Designing a nanobody against an Emiliania huxleyi lipocalin-family protein

The site on this target, a lipocalin/cytosolic fatty-acid binding domain-containing protein from Emiliania huxleyi, poses a mixed chemical problem. Its strands and loops present leucines, valines and threonines among charged side chains, so a binder has to cover hydrophobic surface without stranding the polar groups it buries. All structures and outcomes here come from computation, not experiment.

Target sequence: MPSAVKDVEIAEGVVTHTYTLLKMIKVKQTLDPAATEPVEGSENGDRVLLLARWDADTCSLVFHKTFPDRQLVETMTNAVSEDGATMTVTLTTTSKGGQSVTTVDTFSRARDSKRWSSG

Starting nanobody: QVQLQESGGGLVQPGGSLRLSCAASGSISNSDIVGWYRQAPGKQREPVAISRYLGLGYYAEPVKGRFTISRDNAQNKVYLQMNSLKPEDTAVYYCWLYDYSKRSESWGQGTQVTVSS

Predicted structure:
Amino acid sequence: MPSAVKDVEIAEGVVTHTYTLLKMIKVKQTLDPAATEPVEGSENGDRVLLLARWDADTCSLVFHKTFPDRQLVETMTNAVSEDGATMTVTLTTTSKGGQSVTTVDTFSRARDSKRWSSG
Amino acid sequence: QVQLQESGGGLVQPGGSLRLSCAASGSISNSDIVGWYRQAPGKQREPVAISRYLGLGYYAEPVKGRFTISRDNAQNKVYLQMNSLKPEDTAVYYCWLYDYSKRSESWGQGTQVTVSS
Repeated sequence: MPSAVKDVEIAEGVVTHTYTLLKMIKVKQTLDPAATEPVEGSENGDRVLLLARWDADTCSLVFHKTFPDRQLVETMTNAVSEDGATMTVTLTTTSKGGQSVTTVDTFSRARDSKRWSSG
Repeated sequence: QVQLQESGGGLVQPGGSLRLSCAASGSISNSDIVGWYRQAPGKQREPVAISRYLGLGYYAEPVKGRFTISRDNAQNKVYLQMNSLKPEDTAVYYCWLYDYSKRSESWGQGTQVTVSS
């Protein structure tokens, strides 16, 4: 994958997720995984509805994004390995017409770091 | 390896518009990331815009709201619509493609954009 960094911080039940691509393109999200209603936000000028949830069956933090002006839905599944050193990120983007694209990327970190790097 | 060739650069007055095109020699997959970089004289090459599936675009801060990336996978083309151009947009613009299946990138040769009175 292109050079990417994820900073993930969990404080008082709230997740702050910052994704930096190519050292210049940054997306930041702060979400409550217990929320039942989407939060309206913006991603690079596109209106987005954001919902986060913890999936206990897969031990994964799942971000669900709806881009109403583009008629797109995006699901990002962030699964941390048993040893805590690797994060597998599965990103699925689905159009209104049912076309879907899935990519899988691997990030790693030093022990207990909040910063994950691609590769 | 996909080969990329840019076109559509030129000289334009401030406030004007240009549309850059990039022709790919092979198929562009829905999973591929496509984009545009630029390099001004004396500066490092920097990303301008990238597009993932279905034209979901990501833009560097100086160009947000002014530039629009798009892609036509059926015709193996990538575009950059540049509006409200400023002198600081003067640069050589490079088409870029990241092939997810091969984990490799391809670059075009560049096209000059000059924004001057």

Numbering is sequential along each chain and follows no antibody scheme. Each mutant is built on, and compared with, the best design so far, which I call the incumbent.

1. What Asn30Asp, Ser31Ile and Arg103Lys together do to predicted binding is essentially nothing, so the starting design stays. In CDR1, Ile31 packs against target Val101, which serine only grazed, while position 30 remains peripheral. In CDR3, Lys103 gives up arginine's salt bridge to target Asp105 and its hydrogen bond to the Val104 backbone. A gain may be offsetting a loss, or neither may matter much.

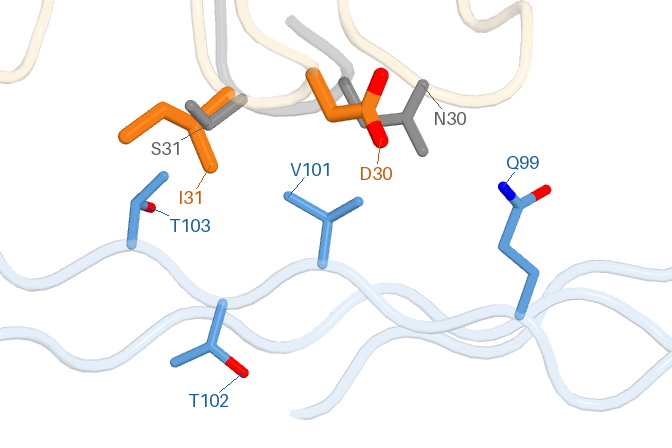
Ser31Ile and Asn30Asp near target Val101 and Thr103, with old side chains gray, new ones orange and target residues blue. Each close-up shows one of several predicted models, with close polar atoms joined by dashes; the text counts only contacts that most of the models share.

2. Ser31Lys leaves the nanobody a stronger predicted binder and is carried forward. Serine hardly reached the target, whereas lysine packs against target Thr103, plausibly through its long aliphatic stem. Binder Tyr100 also trades its hydrogen bond to target Asp105 for one to the Val104 backbone, so part of the benefit may be indirect.

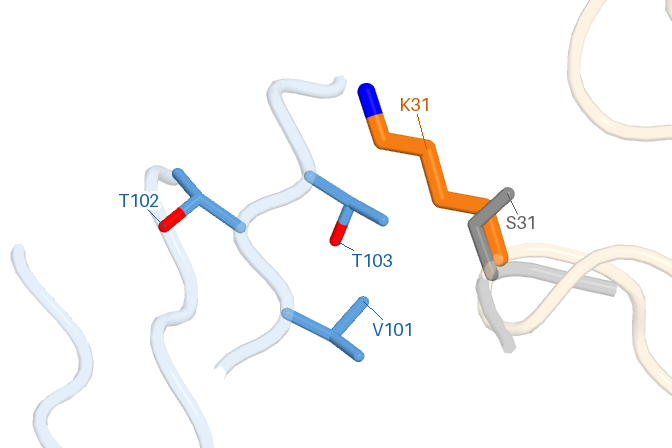
Ser31Lys beside target Val101, Thr102 and Thr103.

3. If you make Asn30Lys, Tyr58Asp and Tyr100Val, predicted binding goes down sharply, and the incumbent stands. Tyr58 in CDR2 lay against target Ile25, Glu43 and Asn44 and hydrogen-bonded to Glu43. Aspartate keeps only the Ile25 packing and puts a negative charge beside that glutamate. Val100 in CDR3 loses hold of the target, and Lys30 loosens from target Val101. Any of the three could contribute.

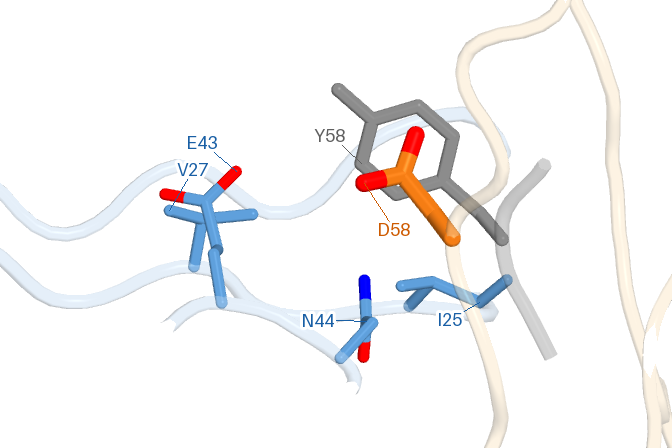
Tyr58Asp among target Ile25, Glu43 and Asn44.

4. With Tyr100Val as the sole modification, predicted affinity falls steeply, and the mutant is dropped. Valine appears too short to replace tyrosine's packing on target Thr103, and the hydrogen bond to the Val104 backbone goes too. Binder Arg103 also lets go of target Val104 and Asp105, suggesting that the ring helps seat this stretch of CDR3. This replacement could account for the previous loss without any help from Asp58.

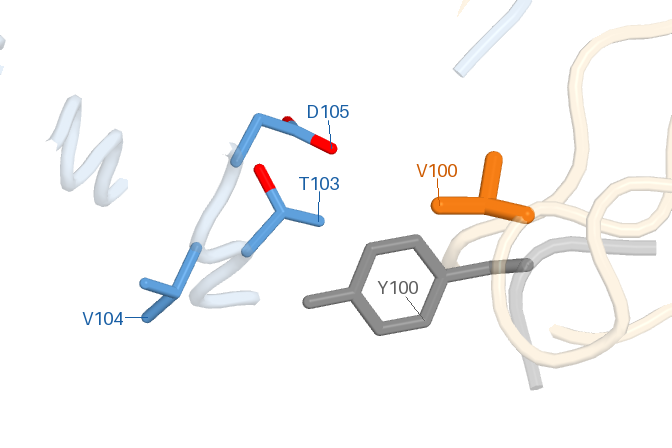
Tyr100Val opposite target Thr103, Val104 and Asp105.

5. Arg103Lys comes up as probably neutral for predicted affinity, so arginine stays. Lysine only brushes target Met1 and Asp105, without the salt bridge or the hydrogen bond to the Val104 backbone. Those bonds seem to be worth little on balance, perhaps because water competes for them.

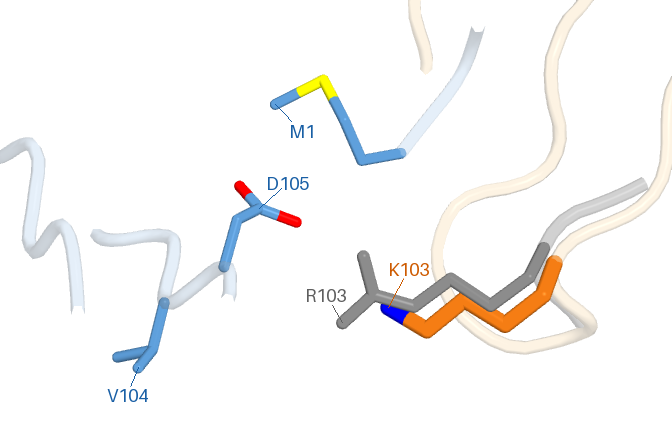
Arg103Lys near target Met1, Val104 and Asp105.

6. As for Arg52Val with Tyr100His, predicted binding suffers, and neither is kept. Arg52 in CDR2 only skims target Leu91 in the incumbent, and valine makes no lasting contact. His100 still packs on target Thr103 but hydrogen-bonds to Asp105 instead of the Val104 backbone. The cost could lie in the smaller ring, the shortened residue 52, or both.

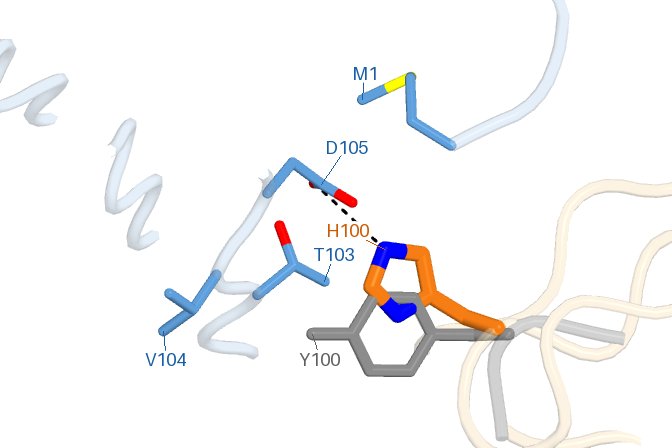
Tyr100His beside target Thr103, Val104 and Asp105.

7. The effect of Asn30Asp, Tyr53Phe and Arg103Lys on predicted binding is negligible, and the incumbent remains. In CDR2, Tyr53 lay on target Thr93 and Val101; phenylalanine lies on Leu91, Val101 and Thr103, a largely nonpolar patch that seems not to need the hydroxyl. Asp30 packs on target Val101 as asparagine did, and Lys103 again forfeits arginine's polar bonds.

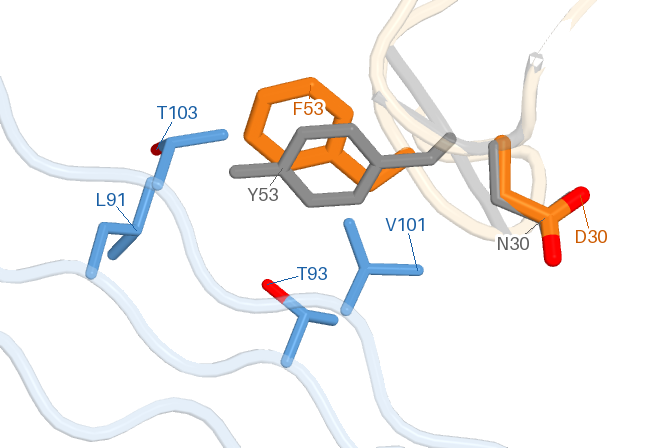
Tyr53Phe and Asn30Asp by target Leu91, Thr93, Val101 and Thr103.

8. Asn30Asp, Gly57Leu and Tyr59Met leave the nanobody an equally good binder in the model, and are not adopted. Asp30 stays on target Val101. CDR2 positions 57 and 59, previously at the fringe of target Asn44, both make backbone hydrogen bonds to it. However, binder Pro47 slips off target Leu22, and Ile50 off Leu21 and Leu22. The loop may simply be exchanging one grip for another.

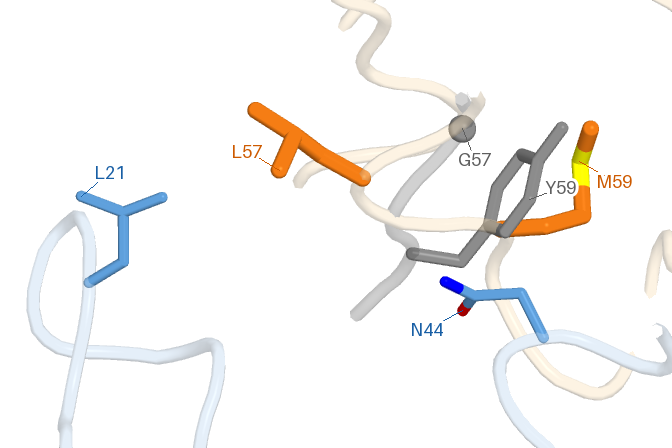
Tyr59Met and Gly57Leu with target Leu21 and Asn44.

9. If you make Tyr100Phe, predicted binding goes down, so tyrosine is retained. Only the hydroxyl is removed, yet the hydrogen bond to the target Val104 backbone disappears and the ring merely grazes Thr103 and Asp105. I infer that the polar tip holds the ring in place, and that aromatic bulk alone is not enough.

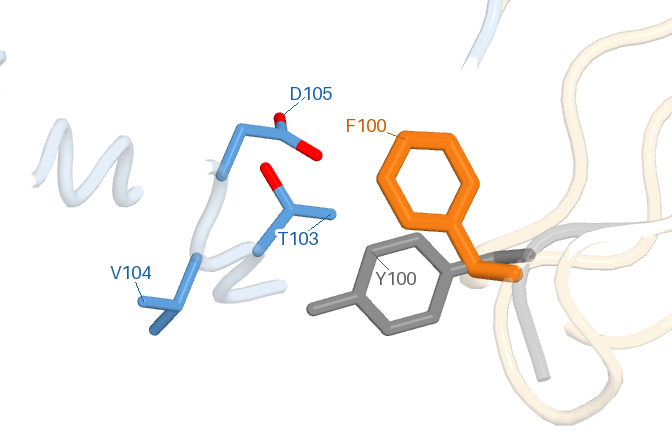
Tyr100Phe facing target Thr103, Val104 and Asp105.

10. When the binder is modified by Tyr98Arg, its predicted affinity holds steady, and the incumbent is unchanged. This CDR3 tyrosine packed on target Met1 and Pro2 and hydrogen-bonded to the Met1 backbone. Arginine abandons all that for glancing contact with target Leu21 and Leu22. The contacts do not explain why this costs so little.

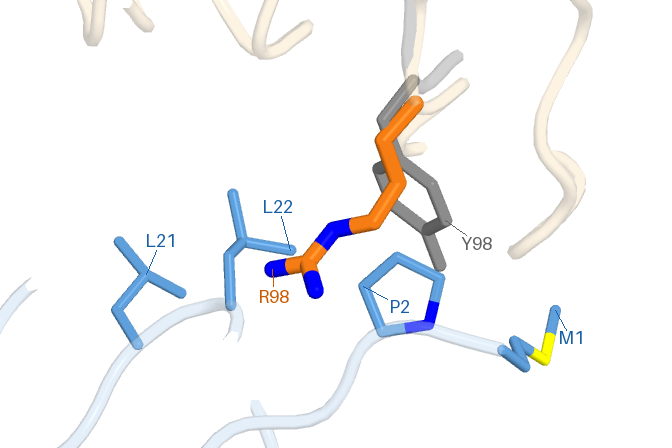
Tyr98Arg with target Met1, Pro2, Leu21 and Leu22.

11. Arg103Trp comes up as a likely loss of predicted affinity and is set aside. Tryptophan just reaches target Met1 and makes neither of arginine's bonds to Val104 and Asp105. Lysine lost those bonds without penalty, so the likelier problem is the missing positive charge near the aspartate, or the bulk of the indole.

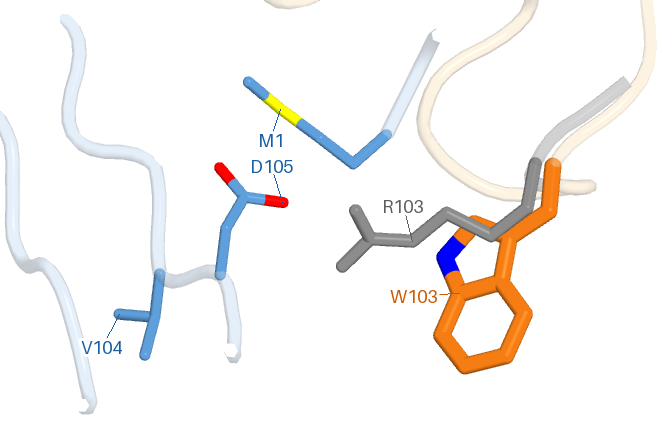
Arg103Trp near target Met1, Val104 and Asp105.

12. As for Tyr58Arg with Tyr98Trp, predicted binding improves, and both enter the incumbent. Arg58 preserves the packing on target Ile25, Glu43 and Asn44 while turning the hydrogen bond to Glu43 into a salt bridge. Trp98 covers target Met1 and Pro2 with a broader ring, though without the hydrogen bond. Binder Leu56 also gains contact with target Asp46. Charge complementarity is an attractive explanation, but neither replacement is tested alone.

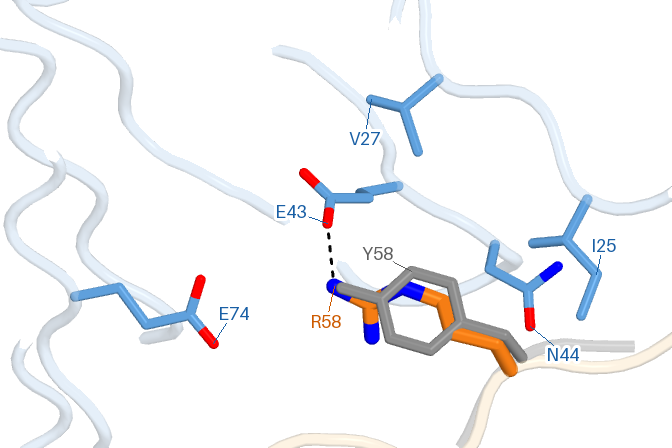
Tyr58Arg among target Ile25, Glu43, Asn44 and Glu74.

13. Arg52Lys and Tyr59Phe do next to nothing to predicted binding, and are not taken up. Lysine loosens arginine's packing on target Leu91, and Phe59 only brushes target Met24 and Asn44, without the backbone hydrogen bond to Asn44 that Tyr59 has in the incumbent. Binder Tyr53 settles onto target Val101, which may compensate.

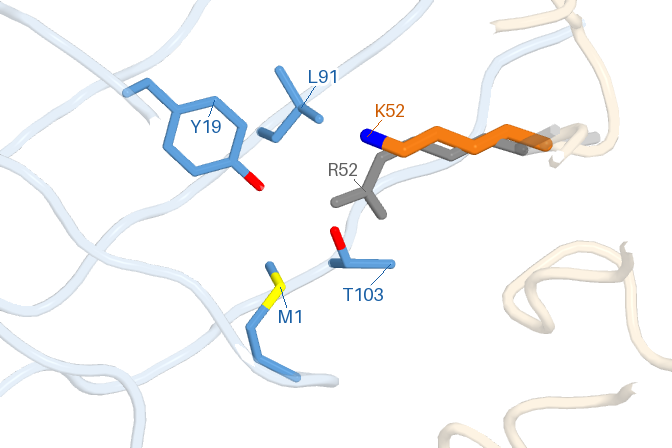
Arg52Lys near target Tyr19, Leu91 and Thr103.

14. Tyr53Phe leaves predicted binding about as strong as before, so tyrosine stays. In this incumbent the ring sits at the margin of target Gln99 and Val101, and phenylalanine just touches Gln99. Unlike the hydroxyl of binder Tyr100, this one has no hydrogen bond to lose, which probably explains the tolerance.

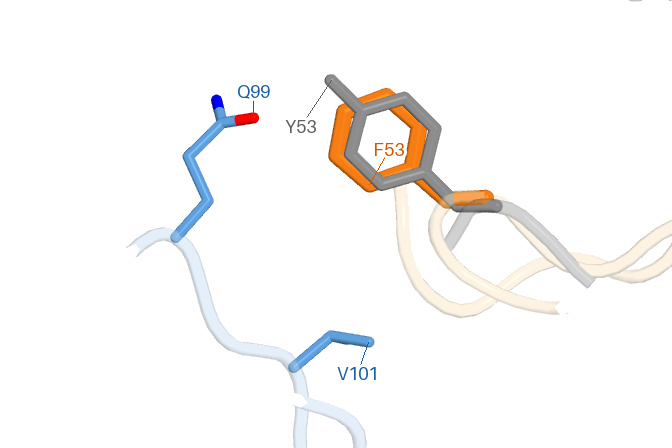
Tyr53Phe beside target Gln99 and Val101.

15. If you make Asn30Asp, Lys31Val and Tyr53Lys, predicted binding drops drastically, and the mutant is discarded. The model cannot place it reliably on the target, so its contacts are unknown. Valine shortens the side chain that packed on target Thr103, and Lys53 substitutes a charge for a ring near target Val101. Asp30, close to the same valine, has been tolerated in other combinations, so I suspect the other two but cannot separate them.

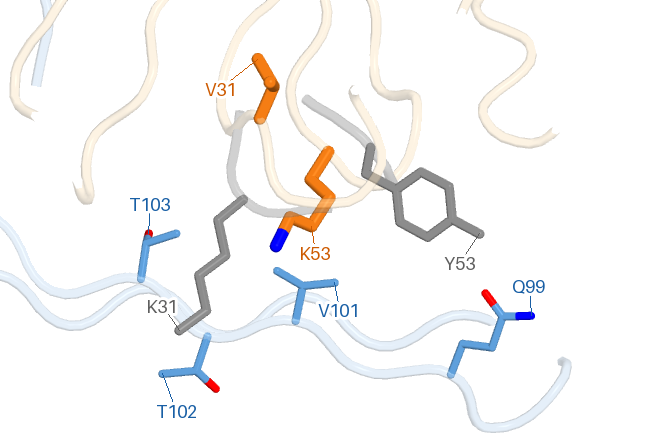
Lys31Val and Tyr53Lys laid onto the earlier design's pose, near target Gln99, Val101 and Thr103.

16. When the binder is modified by Gly55Asp, Gly57Pro and Tyr59Phe, its predicted affinity rises, and all three are carried forward. Pro57 packs on target Arg70, where glycine only skirted Asn44. Phe59 keeps the backbone hydrogen bond to target Asn44, and Asp55 makes no stable contact, losing glycine's slight touch on Leu72 and Thr93. Elsewhere, binder Lys31 adds packing on target Val101 and a hydrogen bond to the Thr102 backbone, and binder Tyr53 reaches target Leu91. Replacing two glycines may stiffen CDR2 in a useful shape, though the credit belongs to the set.

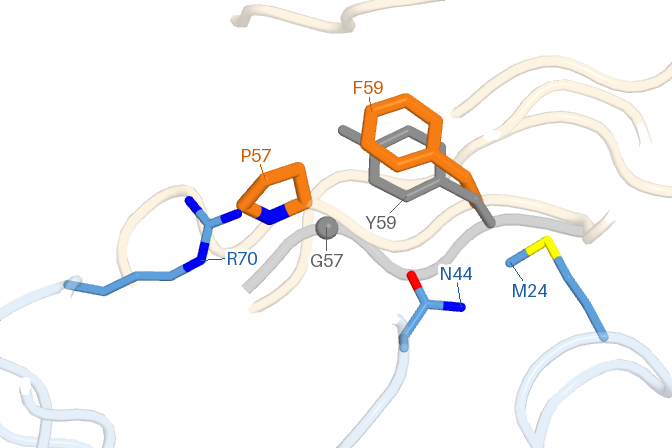
Tyr59Phe and Gly57Pro with target Met24, Asn44 and Arg70.

17. Arg52Lys with Tyr53Phe comes up as probably neutral for predicted affinity, and the incumbent holds. Arginine packs on target Leu21 here, while lysine only grazes Leu21 and Glu74. Phe53 keeps target Leu91 and Thr103 but releases Val101. These conservative exchanges apparently preserve enough of the original chemistry.

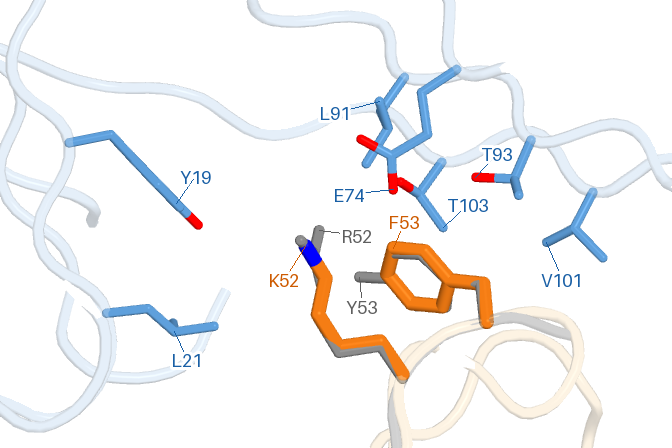
Tyr53Phe and Arg52Lys around target Leu21, Glu74, Leu91, Val101 and Thr103.

The best design overall is mutant 16, which carries Ser31Lys, Gly55Asp, Gly57Pro, Tyr58Arg, Tyr59Phe and Tyr98Trp. It is predicted to bind far better than the starting nanobody, and its interface is modelled with confidence.

Final sequence: QVQLQESGGGLVQPGGSLRLSCAASGSISNKDIVGWYRQAPGKQREPVAISRYLDLPRFAEPVKGRFTISRDNAQNKVYLQMNSLKPEDTAVYYCWLWDYSKRSESWGQGTQVTVSS

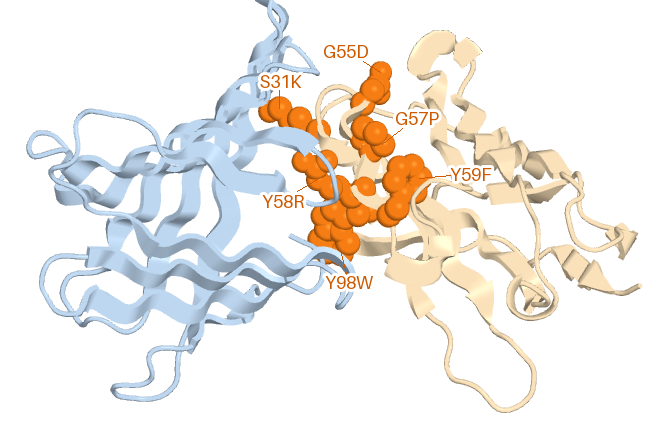
The whole final complex, with the target pale blue, the binder pale orange and side chains that differ from the start as orange spheres.

The predictions favor a binder that holds the target strand from Val101 to Asp105. The best support is for lysine at binder position 31, over target Val101 and Thr103, and tyrosine at 100, with both its ring and its hydroxyl. Binder position 103 accepts either arginine or lysine near target Asp105, and 53 accepts either tyrosine or phenylalanine.

On evidence from combined replacements, they also favor Arg58, which ends up salt-bridged to target Glu43 and Asp46 despite the nearby target Arg70, and a CDR2 containing Asp55, Pro57 and Phe59. Binder Trp96 and Trp98 cover the target's N-terminus, though 98 also tolerates arginine. Binder Ile50, against target Leu22, Met24 and Ile25, and binder Leu54, between target Leu72 and Val101, supply hydrophobic packing that was never varied.

The predictions argue against valine or phenylalanine at binder position 100 and tryptophan at 103. Less certainly, since each came with other changes, they discourage an acid at 58, Val52 with His100, and Val31 with Lys53.